# Recognition of a HAD-IB family hydrolase by a nanobody

The target is a HAD-IB family hydrolase from Gammaproteobacteria: MNEVAAFFDVDETIINFKSMFSFYEYWCKEKGLLTQYSEYTSRLKQDMQSGKRRELLNKDYYQQFTHVHLDALKKSGQEWFQQCLNKNIFISETISELRFHQKNGITPVFVSGSMLPVLQPIADHLGVKNIICAPLIINEEGVLTGKIGTPQTIGSGKKEALLSFCDENDIRAEDCYAYGDDISDIPMLEATGHPVCVGKNIRLMDYAALKGWRNI

The starting binder is a nanobody, numbered sequentially rather than by an antibody scheme: QVQLVESGGGSVQAGGSLRLSCAASGKTSDLYRMGWFRQAPGKEREGVAALSWKNGKTYYADSVKGRFTVSLDNAKNTVYLQMNSLKPEDTALYYCAAGSNYSGTSRVDFNVDYWGQGTQVTVSA

Modelled complex:
Amino acid sequence: MNEVAAFFDVDETIINFKSMFSFYEYWCKEKGLLTQYSEYTSRLKQDMQSGKRRELLNKDYYQQFTHVHLDALKKSGQEWFQQCLNKNIFISETISELRFHQKNGITPVFVSGSMLPVLQPIADHLGVKNIICAPLIINEEGVLTGKIGTPQTIGSGKKEALLSFCDENDIRAEDCYAYGDDISDIPMLEATGHPVCVGKNIRLMDYAALKGWRNI
Amino acid sequence: QVQLVESGGGSVQAGGSLRLSCAASGKTSDLYRMGWFRQAPGKEREGVAALSWKNGKTYYADSVKGRFTVSLDNAKNTVYLQMNSLKPEDTALYYCAAGSNYSGTSRVDFNVDYWGQGTQVTVSA
């Protein structure tokens, strides 16, 4: 029997909030960068209203960390997640699916447009070893350039990354599960034989109904 | 922990060949990918070649396809980079790299958990 994986989007799929923005708020507060935070959120709102593509908005996020040491982000991510645990942050239905797959020897894998310093604490807490995420580009001193590598793990890039993971592990994507909450997750969901939609996004639910996909 | 030790660098004339070696030691059973990166003066470090630890599949940057071959000797936990038809633009410090956590998605620019010390390759015209 071939190895099987279960691919999970994280934001609004595993956790009930958007980790990238929650983390950036935490980061800016801890570093005394509240003006930078306000400028970023204002620009983000304007760019979203003007229809700027998700791929470009995601790249703008990473530019905010230019010149930051990766180790500082990793430390901050651990501290941020400990504070997140003071709240009820996990989506119960998705966690039940995750635990079912773990019990049955199906390898869980995160697939997210977020970065490792944010995702690693979540993964460690849930016993998830495999993370597909934004490929941070750092210089020889461990300092972020503000750029990310390819593929960008958004939309079709999530599909590309998922298929690469499958190829490297001799996994058939048609045997695998995928969990996502948004229209942007459709390429990843379609790449697997067991797509599952999470939550109540109307556009995704309508698409799932046409395709006969599970909705939890 | 995993330790990586490179060897085999040196100087060669354009058109020549070199073979780099990288011996891995420690807890190598958790490795996911090994490969080679290089950094020329004034440039960013870039992935050159990689192999999947589990299934042995190999991947190459476009600039080296057909000229470089990465391989694994399982008995020695040693990864080789055979570099043929070398060009002056291949001059760089070459690093062995290993990842034990599949984060990042580029086949040759993978997320690296362990770096070697680097070995210099110089290609003269």
């Amino acid at each position: 029997m071939n190895e099987v994986a279960a691919f999970f989007d994280v934001d609004e799929t595993i956790i009930n909030f958007k980790s990238m923005f929650s983390f950036y708020e935490y980061w800016c507060k801890e570093k005394g960068l509240l003006t930078q935070y306000s400028e970023y959120t204002s620009r983000l709102k304007q760019d979203m209203q003007s229809g700027k593509r998700r791929e470009l908005l995601n790249k703008d996020y990473y530019q905010q960390f230019t010149h930051v040491h990766l180790d500082a982000l990793k430390k901050s991510g651990q501290e941020w997640f400990q504070q997140c645990l003071n709240k009820n942050i996990f989506i119960s239905e998705t966690i039940s699916e995750l635990r079912f797959h773990q019990k049955n020897g199906i390898t869980p894998v995160f697939v997210s447009g977020s970065m490792l310093p944010v995702l690693q604490p979540i993964a460690d807490h849930l016993g998830v070893k495999n993370i597909i995420c934004a490929p941070l580009i750092i210089n020889e001193e461990g300092v972020l350039t503000g750029k990310i590598g390819t593929p960008q793990t958004i939309g079709s890039g999530k599909k590309e990354a998922l298929l690469s993971f499958c190829d490297e592990n001799d996994i058939r994507a048609e045997d695998c599960y995928a969990y996502g909450d948004d229209i942007s997750d459709i390429p990843m969901l379609e790449a697997t034989g067991h797509p599952v939609c999470v939550g109540k996004n109307i556009r995704l639910m309508d698409y799932a109904a046409l395709k006969g996909w599970r909705n939890i | 922990q995993v330790q990586l030790v490179e060897s085999g660098g040196g100087s060669v004339q354009a058109g020549g060949s070199l073979r780099l070696s990288c011996a891995a030691s420690g807890k190598t059973s958790d490795l996911y990918r090994m490969g080679w990166f290089r950094q020329a003066p004034g440039k960013e470090r870039e992935g050159v070649a990689a192999l999947s630890w589990k299934n042995g599949k190999t991947y190459y940057a476009d600039s080296v396809k057909g000229r470089f071959t990465v391989s694994l000797d399982n008995a020695k936990n040693t990864v080789y980079l055979q570099m043929n038809s070398l060009k002056p633009e291949d001059t760089a410090l070459y690093y062995c790299a290993a990842g034990s956590n599949y984060s990042g998605t580029s086949r040759v620019d993978f997320n690296v958990d362990y770096w070697g010390q680097g070995t210099q390759v110089t290609v003269s015209a």

Every structure and binding outcome described here is computed, and none is measured.

## 1. Tyr102Asp

Tyr102, in the binder's CDR3 loop, rests against target Ile132 and Phe165 and shares a backbone hydrogen bond with target Ile131. Replacing it with aspartate gives a predicted loss. The variant cannot be placed reliably on the target, so its contacts are unknown, but a short, charged side chain is probably a poor match for this hydrophobic patch. The starting design remains the parent sequence, on which the next edit is made.

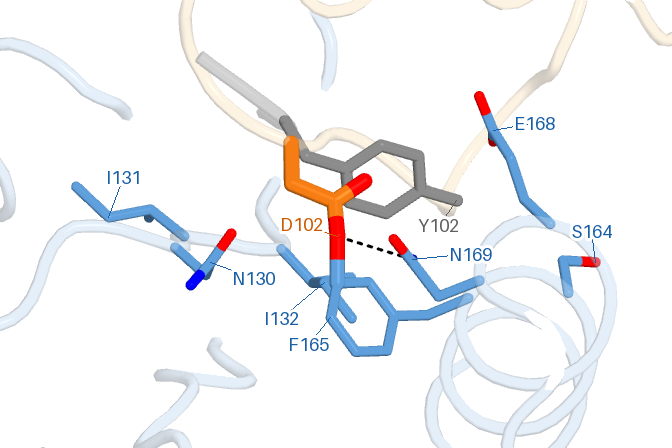
Tyr102Asp is shown near target Ile131, Ile132 and Phe165, with the old side chain gray, the new one orange and target residues blue. The close-ups each come from a single predicted structure, whose polar contacts are dashed; the text follows the consensus of the predictions, so the two can differ.

## 2. Ser103Ala

Next along CDR3, Ser103 touches target Leu116 and pairs its backbone with target Ile131. Alanine here brings a predicted gain and enters the parent sequence. Ala103 still meets Leu116, while the backbone bond to Ile131 now comes from binder Gly104. A methyl group plausibly suits the nonpolar leucine better than a hydroxyl does.

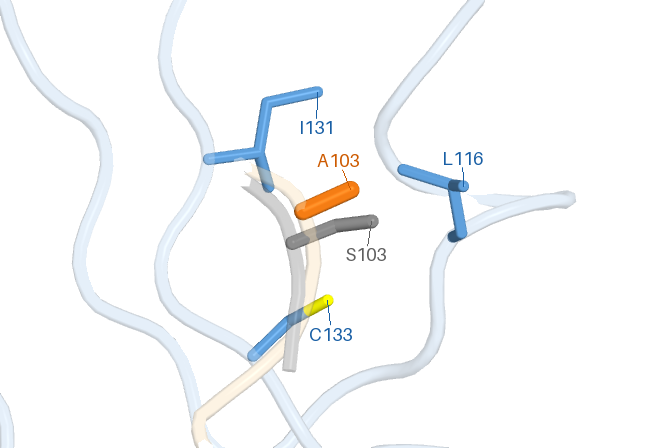
Ser103Ala is shown with target Leu116, Ile131 and Cys133.

## 3. Arg33Lys

Arg33 in CDR1 forms a salt bridge with target Glu168, and the edit substitutes lysine. The predicted gain is large, and Lys33 is carried forward alongside Ala103.

The salt bridge persists. Binder Tyr32 trades packing against Glu168 for a hydrogen bond to it, binder Ser52 loses its packing there, and binder Lys57 loses its salt bridge to target Asp167. Lysine's smaller charged group may let its neighbors settle better around the glutamate, although the contacts hardly explain so large an effect.

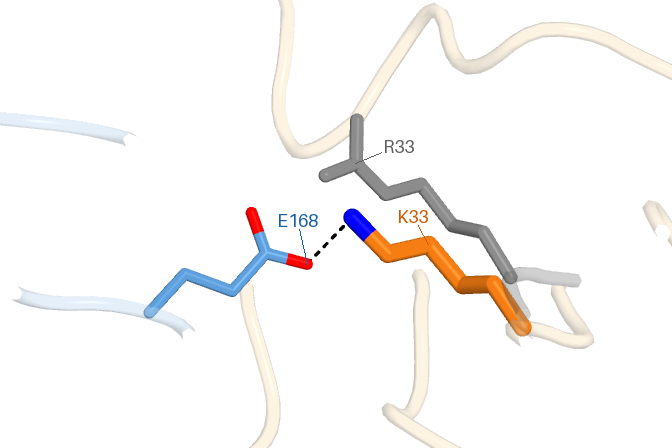
Arg33Lys is shown beside target Glu168.

## 4. Thr105Ser

Thr105 in CDR3 lies against target Pro135 and Pro151 and hydrogen-bonds to the backbone of target Thr150. With serine in its place, predicted binding is essentially unchanged, and the parent sequence keeps threonine. Ser105 gives up Pro135 but still touches Pro151 and now bonds to that proline's backbone. The threonine methyl therefore appears dispensable.

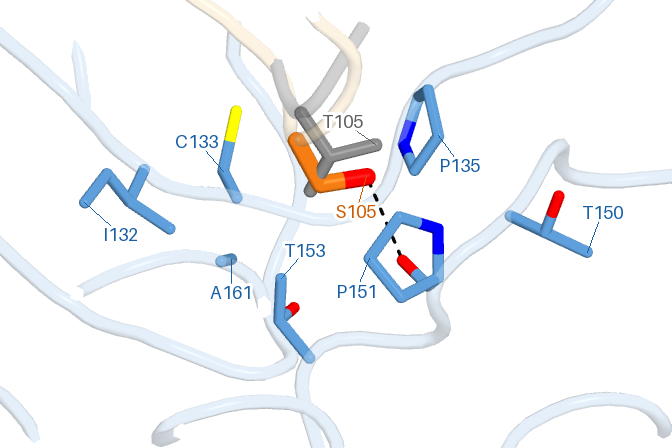
Thr105Ser is shown among target Pro135, Thr150 and Pro151.

## 5. Tyr102Ser

This variant puts serine in place of binder Tyr102, which now contacts target Asn130 as well as Ile131, Ile132 and Phe165. The result is a predicted loss. Ser102 touches Phe165 and bonds to the Ile131 backbone, but the contacts with Asn130 and Ile132 disappear, as do the backbone bonds from binder Gly104 to target Ile131 and Cys133. The ring seems both to cover the patch and to steady the loop.

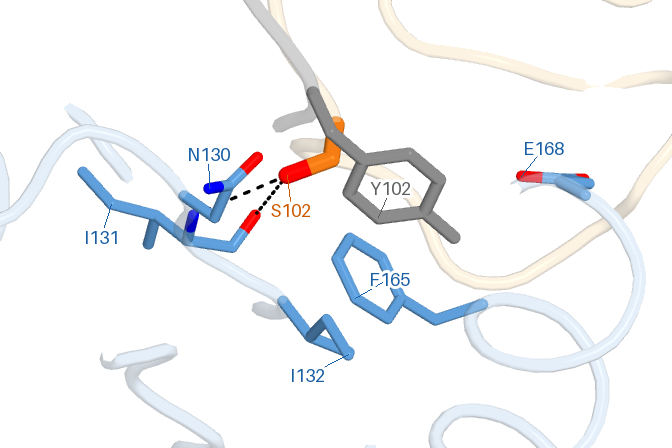
Tyr102Ser is shown with target Asn130, Ile131, Ile132 and Phe165.

## 6. Ala103Trp

Binder Ala103, whose methyl group meets target Leu116, becomes tryptophan. A large predicted loss follows. Trp103 reaches both Leu116 and target Ile131, yet binder Gly104 loses its backbone bond to target Cys133, and binder Ser52 and Arg107 lose hydrogen bonds to target Glu168 and Ser164, respectively. The bulky indole probably wins its extra contact by displacing the loop.

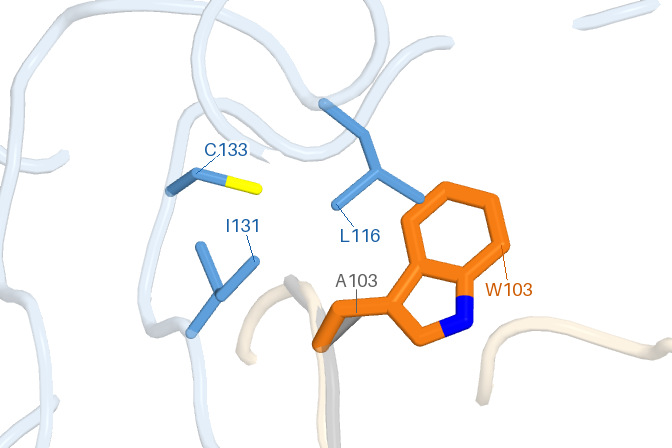
Ala103Trp is shown with target Leu116, Ile131 and Cys133.

## 7. Ala103Val

Valine adds two methyl groups to the same alanine facing target Leu116. This edit produces a predicted loss, though a milder one than tryptophan. Val103 keeps the leucine contact, but binder Gly104 again lets go of target Cys133, and binder Thr105 leaves target Pro135. Even modest branching may crowd a backbone that runs so close to the target.

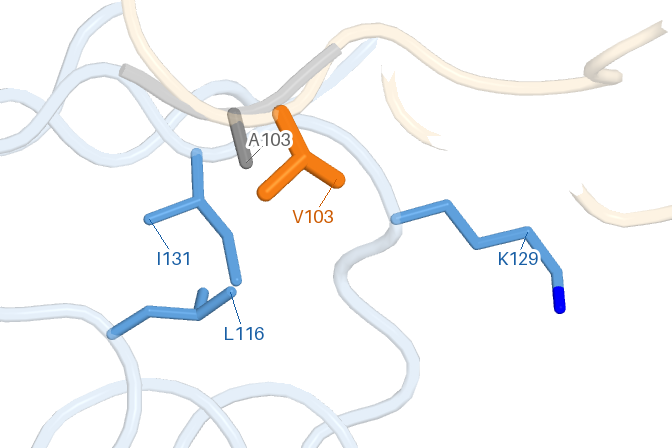
Ala103Val is shown near target Leu116, Lys129 and Ile131.

## 8. Thr105Tyr

Tyrosine replaces binder Thr105, the residue that touches target Pro135 and Pro151 and bonds to the Thr150 backbone. The variant shows a large predicted loss. Tyr105 leans on target Thr150, Pro151 and Ala161, without the hydrogen bond or the Pro135 contact. Since serine is tolerated, the site likely prefers a small residue whose hydroxyl sits near the main chain, whereas tyrosine holds its hydroxyl at the far end of a ring.

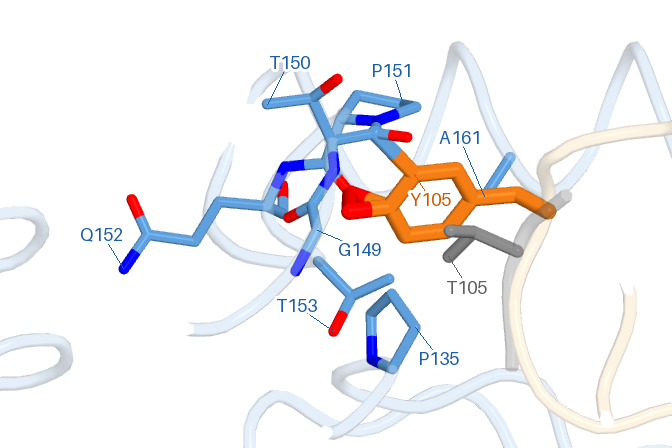
Thr105Tyr is shown among target Pro135, Thr150, Pro151 and Ala161.

## 9. Gly104Thr

Gly104 in CDR3 pairs its backbone with those of target Ile131 and Cys133. Changing it to threonine causes a large predicted loss. Thr104 only grazes target Ile131 and Pro135, and the pairing is gone. Glycine can approach closely and adopt backbone angles that strain other residues, and either property could matter here.

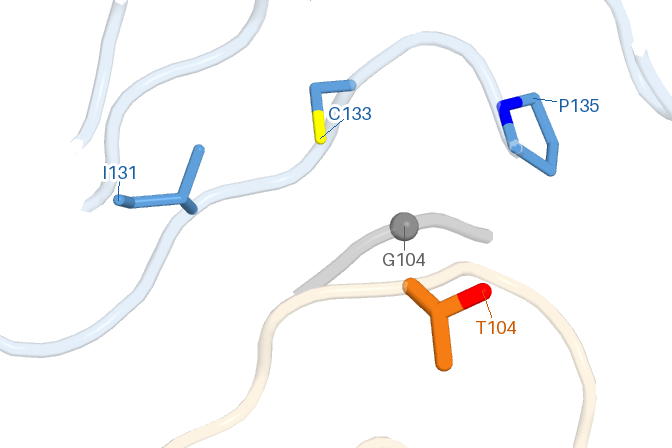
Gly104Thr is shown with target Ile131, Cys133 and Pro135.

## 10. Ala103Met

Methionine offers target Leu116 a long, flexible partner in place of binder Ala103. The outcome is a large predicted loss. Met103 maintains that contact, but binder Tyr102 no longer rests on target Asn130, and binder Tyr32 and Ser52 lose their respective hydrogen bonds to target Asn169 and Glu168. Taken with valine and tryptophan, this suggests that extra volume is costly here whatever its shape.

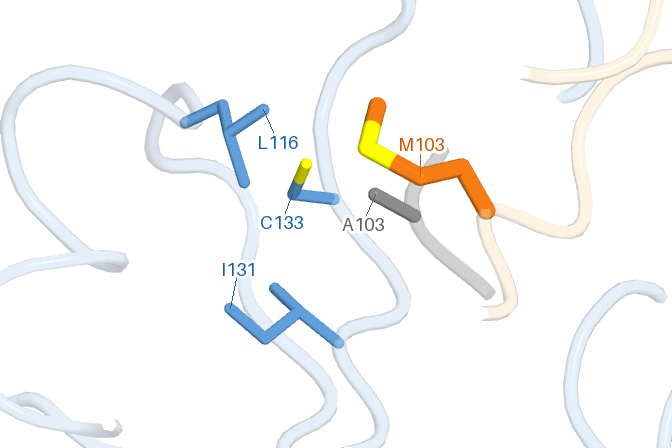
Ala103Met is shown near target Leu116, Ile131 and Cys133.

## 11. Tyr32His

In CDR1, Tyr32 hydrogen-bonds to Glu168 and Asn169 on a target helix. Exchanging it for histidine leads to a large predicted loss. His32 makes only glancing contact with Glu168 and forms neither bond. Although histidine is also aromatic and polar, it is probably too short to reach where the tyrosine hydroxyl does.

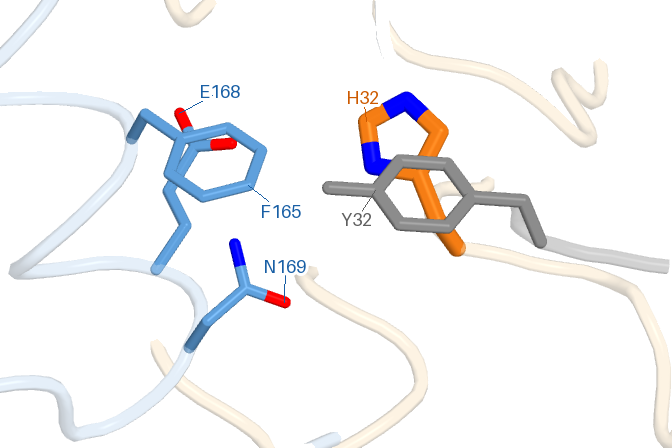
Tyr32His is shown with target Phe165, Glu168 and Asn169.

## 12. Ser52Thr

Ser52 in CDR2 hydrogen-bonds to target Glu168, and threonine adds a methyl group to it. This yields a predicted gain, so Thr52 joins Lys33 and Ala103 in the parent sequence. The new residue loses the hydrogen bond and scarcely meets Glu168, while binder Tyr32 now packs against that glutamate. The benefit may be indirect, as the contacts of Thr52 itself do not explain it.

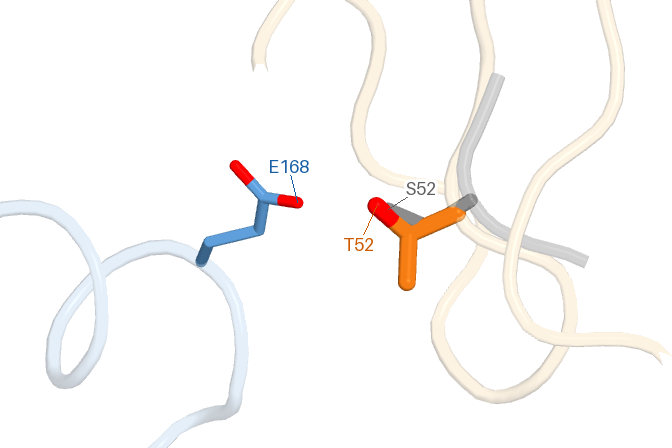
Ser52Thr is shown beside target Glu168.

## 13. Ala103Ser

This edit returns binder Ala103, still against target Leu116, to the serine of the starting design. In the current parent sequence, the reversal gives a large predicted loss. Ser103 leaves Leu116 and merely brushes target Ile131, and binder Gly104 loses its bond to target Cys133. Small size alone thus seems insufficient, and the side chain probably needs to be nonpolar too.

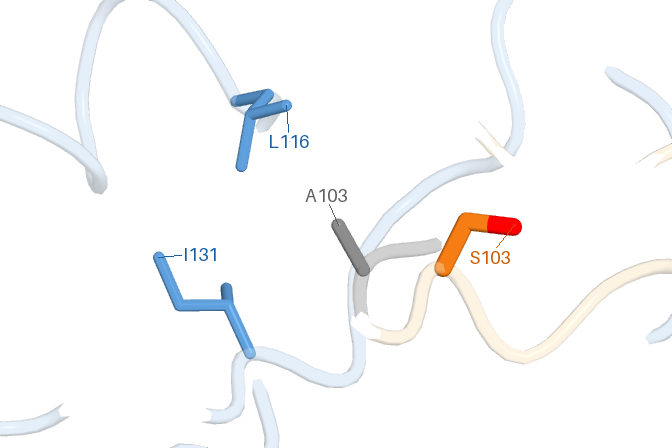
Ala103Ser is shown with target Leu116 and Ile131.

## 14. Tyr59Arg

Tyr59 in CDR2, which lies against target Glu168, is changed to arginine. A large predicted loss results. Arg59 forms a salt bridge with target Asp167, but neither it nor binder Tyr32 packs against Glu168, and binder Asn101 loses its bond to the backbone of target Lys129. An ion pair that competes with water may be worth less than a ring lying along the glutamate.

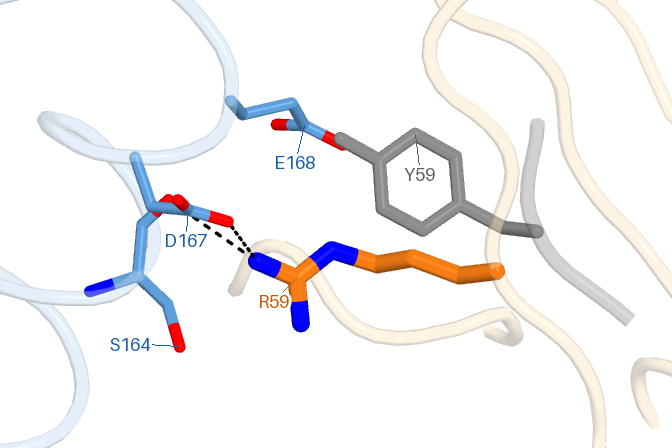
Tyr59Arg is shown near target Ser164, Asp167 and Glu168.

## 15. Tyr32Leu

Binder Tyr32 now engages target Glu168 and Asn169 through both packing and hydrogen bonds. Substituting leucine brings a large predicted loss. Leu32 leaves both partners and has only a faint contact with target Asn130, while CDR3 contacts with target Lys129 and Asn130 are lost. A purely hydrophobic side chain presumably has little to offer this polar stretch of helix.

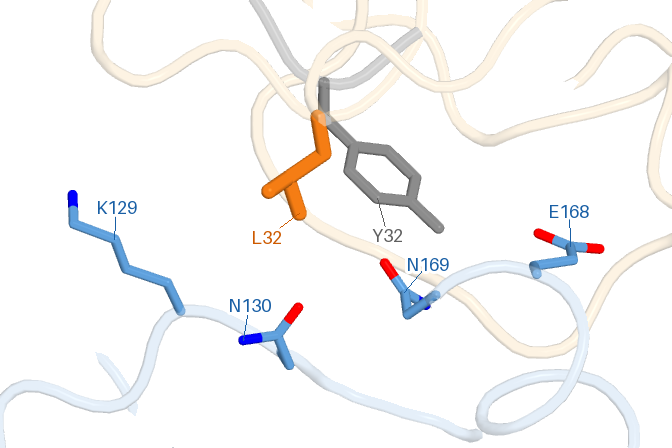
Tyr32Leu is shown with target Lys129, Asn130, Glu168 and Asn169.

## 16. Tyr32Ala

Alanine removes the ring and hydroxyl that binder Tyr32 presents to target Glu168 and Asn169. Here too the predicted loss is large. Ala32 makes no lasting contact with the target, and elsewhere binder Asn101 loses its bond to the backbone of target Lys129. With so little else disturbed, the tyrosine's own interactions are the likeliest source of its value.

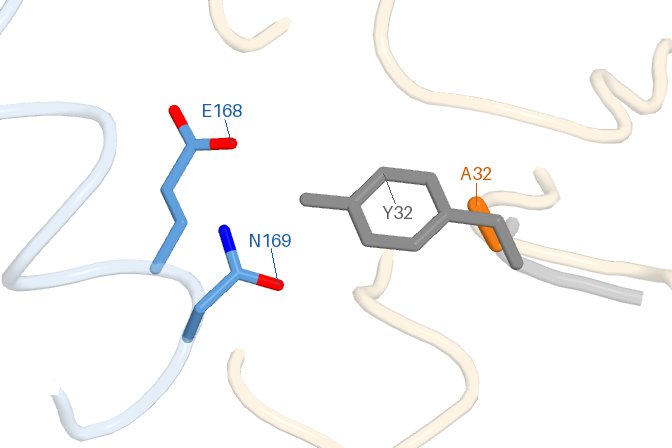
Tyr32Ala is shown with target Glu168 and Asn169.

## 17. Tyr102Lys

Lysine takes the place of binder Tyr102, which packs against target Asn130, Ile132, Phe165 and Glu168 and bonds through its backbone to Asn130 and Ile131. The edit incurs a large predicted loss. Lys102 still touches Asn130 and Phe165 and adds a hydrogen bond to target Asn169, but it loses Ile132, Glu168 and the backbone bonds. Like aspartate and serine, it apparently cannot stand in for a broad aromatic face.

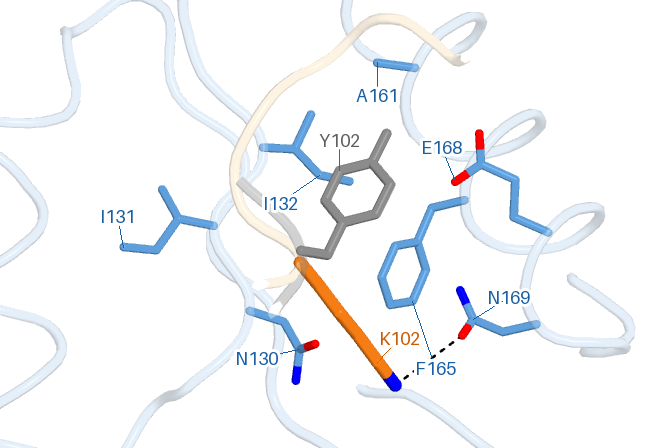
Tyr102Lys is shown among target Asn130, Ile132, Phe165 and Asn169.

## The resulting design

The best design overall combines Arg33Lys, Ser52Thr and Ser103Ala: QVQLVESGGGSVQAGGSLRLSCAASGKTSDLYKMGWFRQAPGKEREGVAALTWKNGKTYYADSVKGRFTVSLDNAKNTVYLQMNSLKPEDTALYYCAAGSNYAGTSRVDFNVDYWGQGTQVTVSA

It shows a large predicted gain over the starting nanobody, and its interface is modelled with confidence.

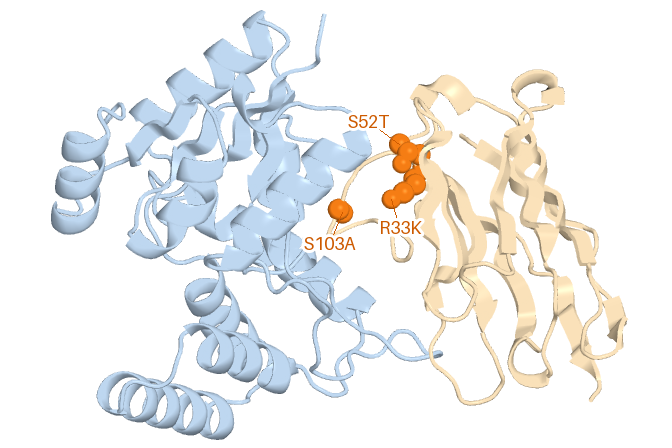
The whole complex is shown with the target pale blue, the binder pale orange and the side chains that differ from the start as orange spheres.

## What this target wants from a binder

The predictions favor a CDR3 that lies close along target residues 130 to 133. They prefer tyrosine at binder position 102 to cover target Ile132 and Phe165, alanine at 103 against target Leu116, and glycine at 104 for backbone pairing. Binder position 105 accepts either threonine or serine beside target Pro151.

Around target Glu168, the predictions favor a binder with Tyr32 for hydrogen bonds and packing, Lys33 over arginine for the salt bridge, Tyr59 for packing and, for less clear reasons, Thr52 over serine.

They disfavor charged or small polar residues at binder position 102, added bulk or polarity at 103, threonine at 104, a large ring at 105, and each tested replacement of Tyr32 and Tyr59. An added contact or salt bridge is not expected to help when it costs the backbone pairing of CDR3 or the fit of these tyrosines.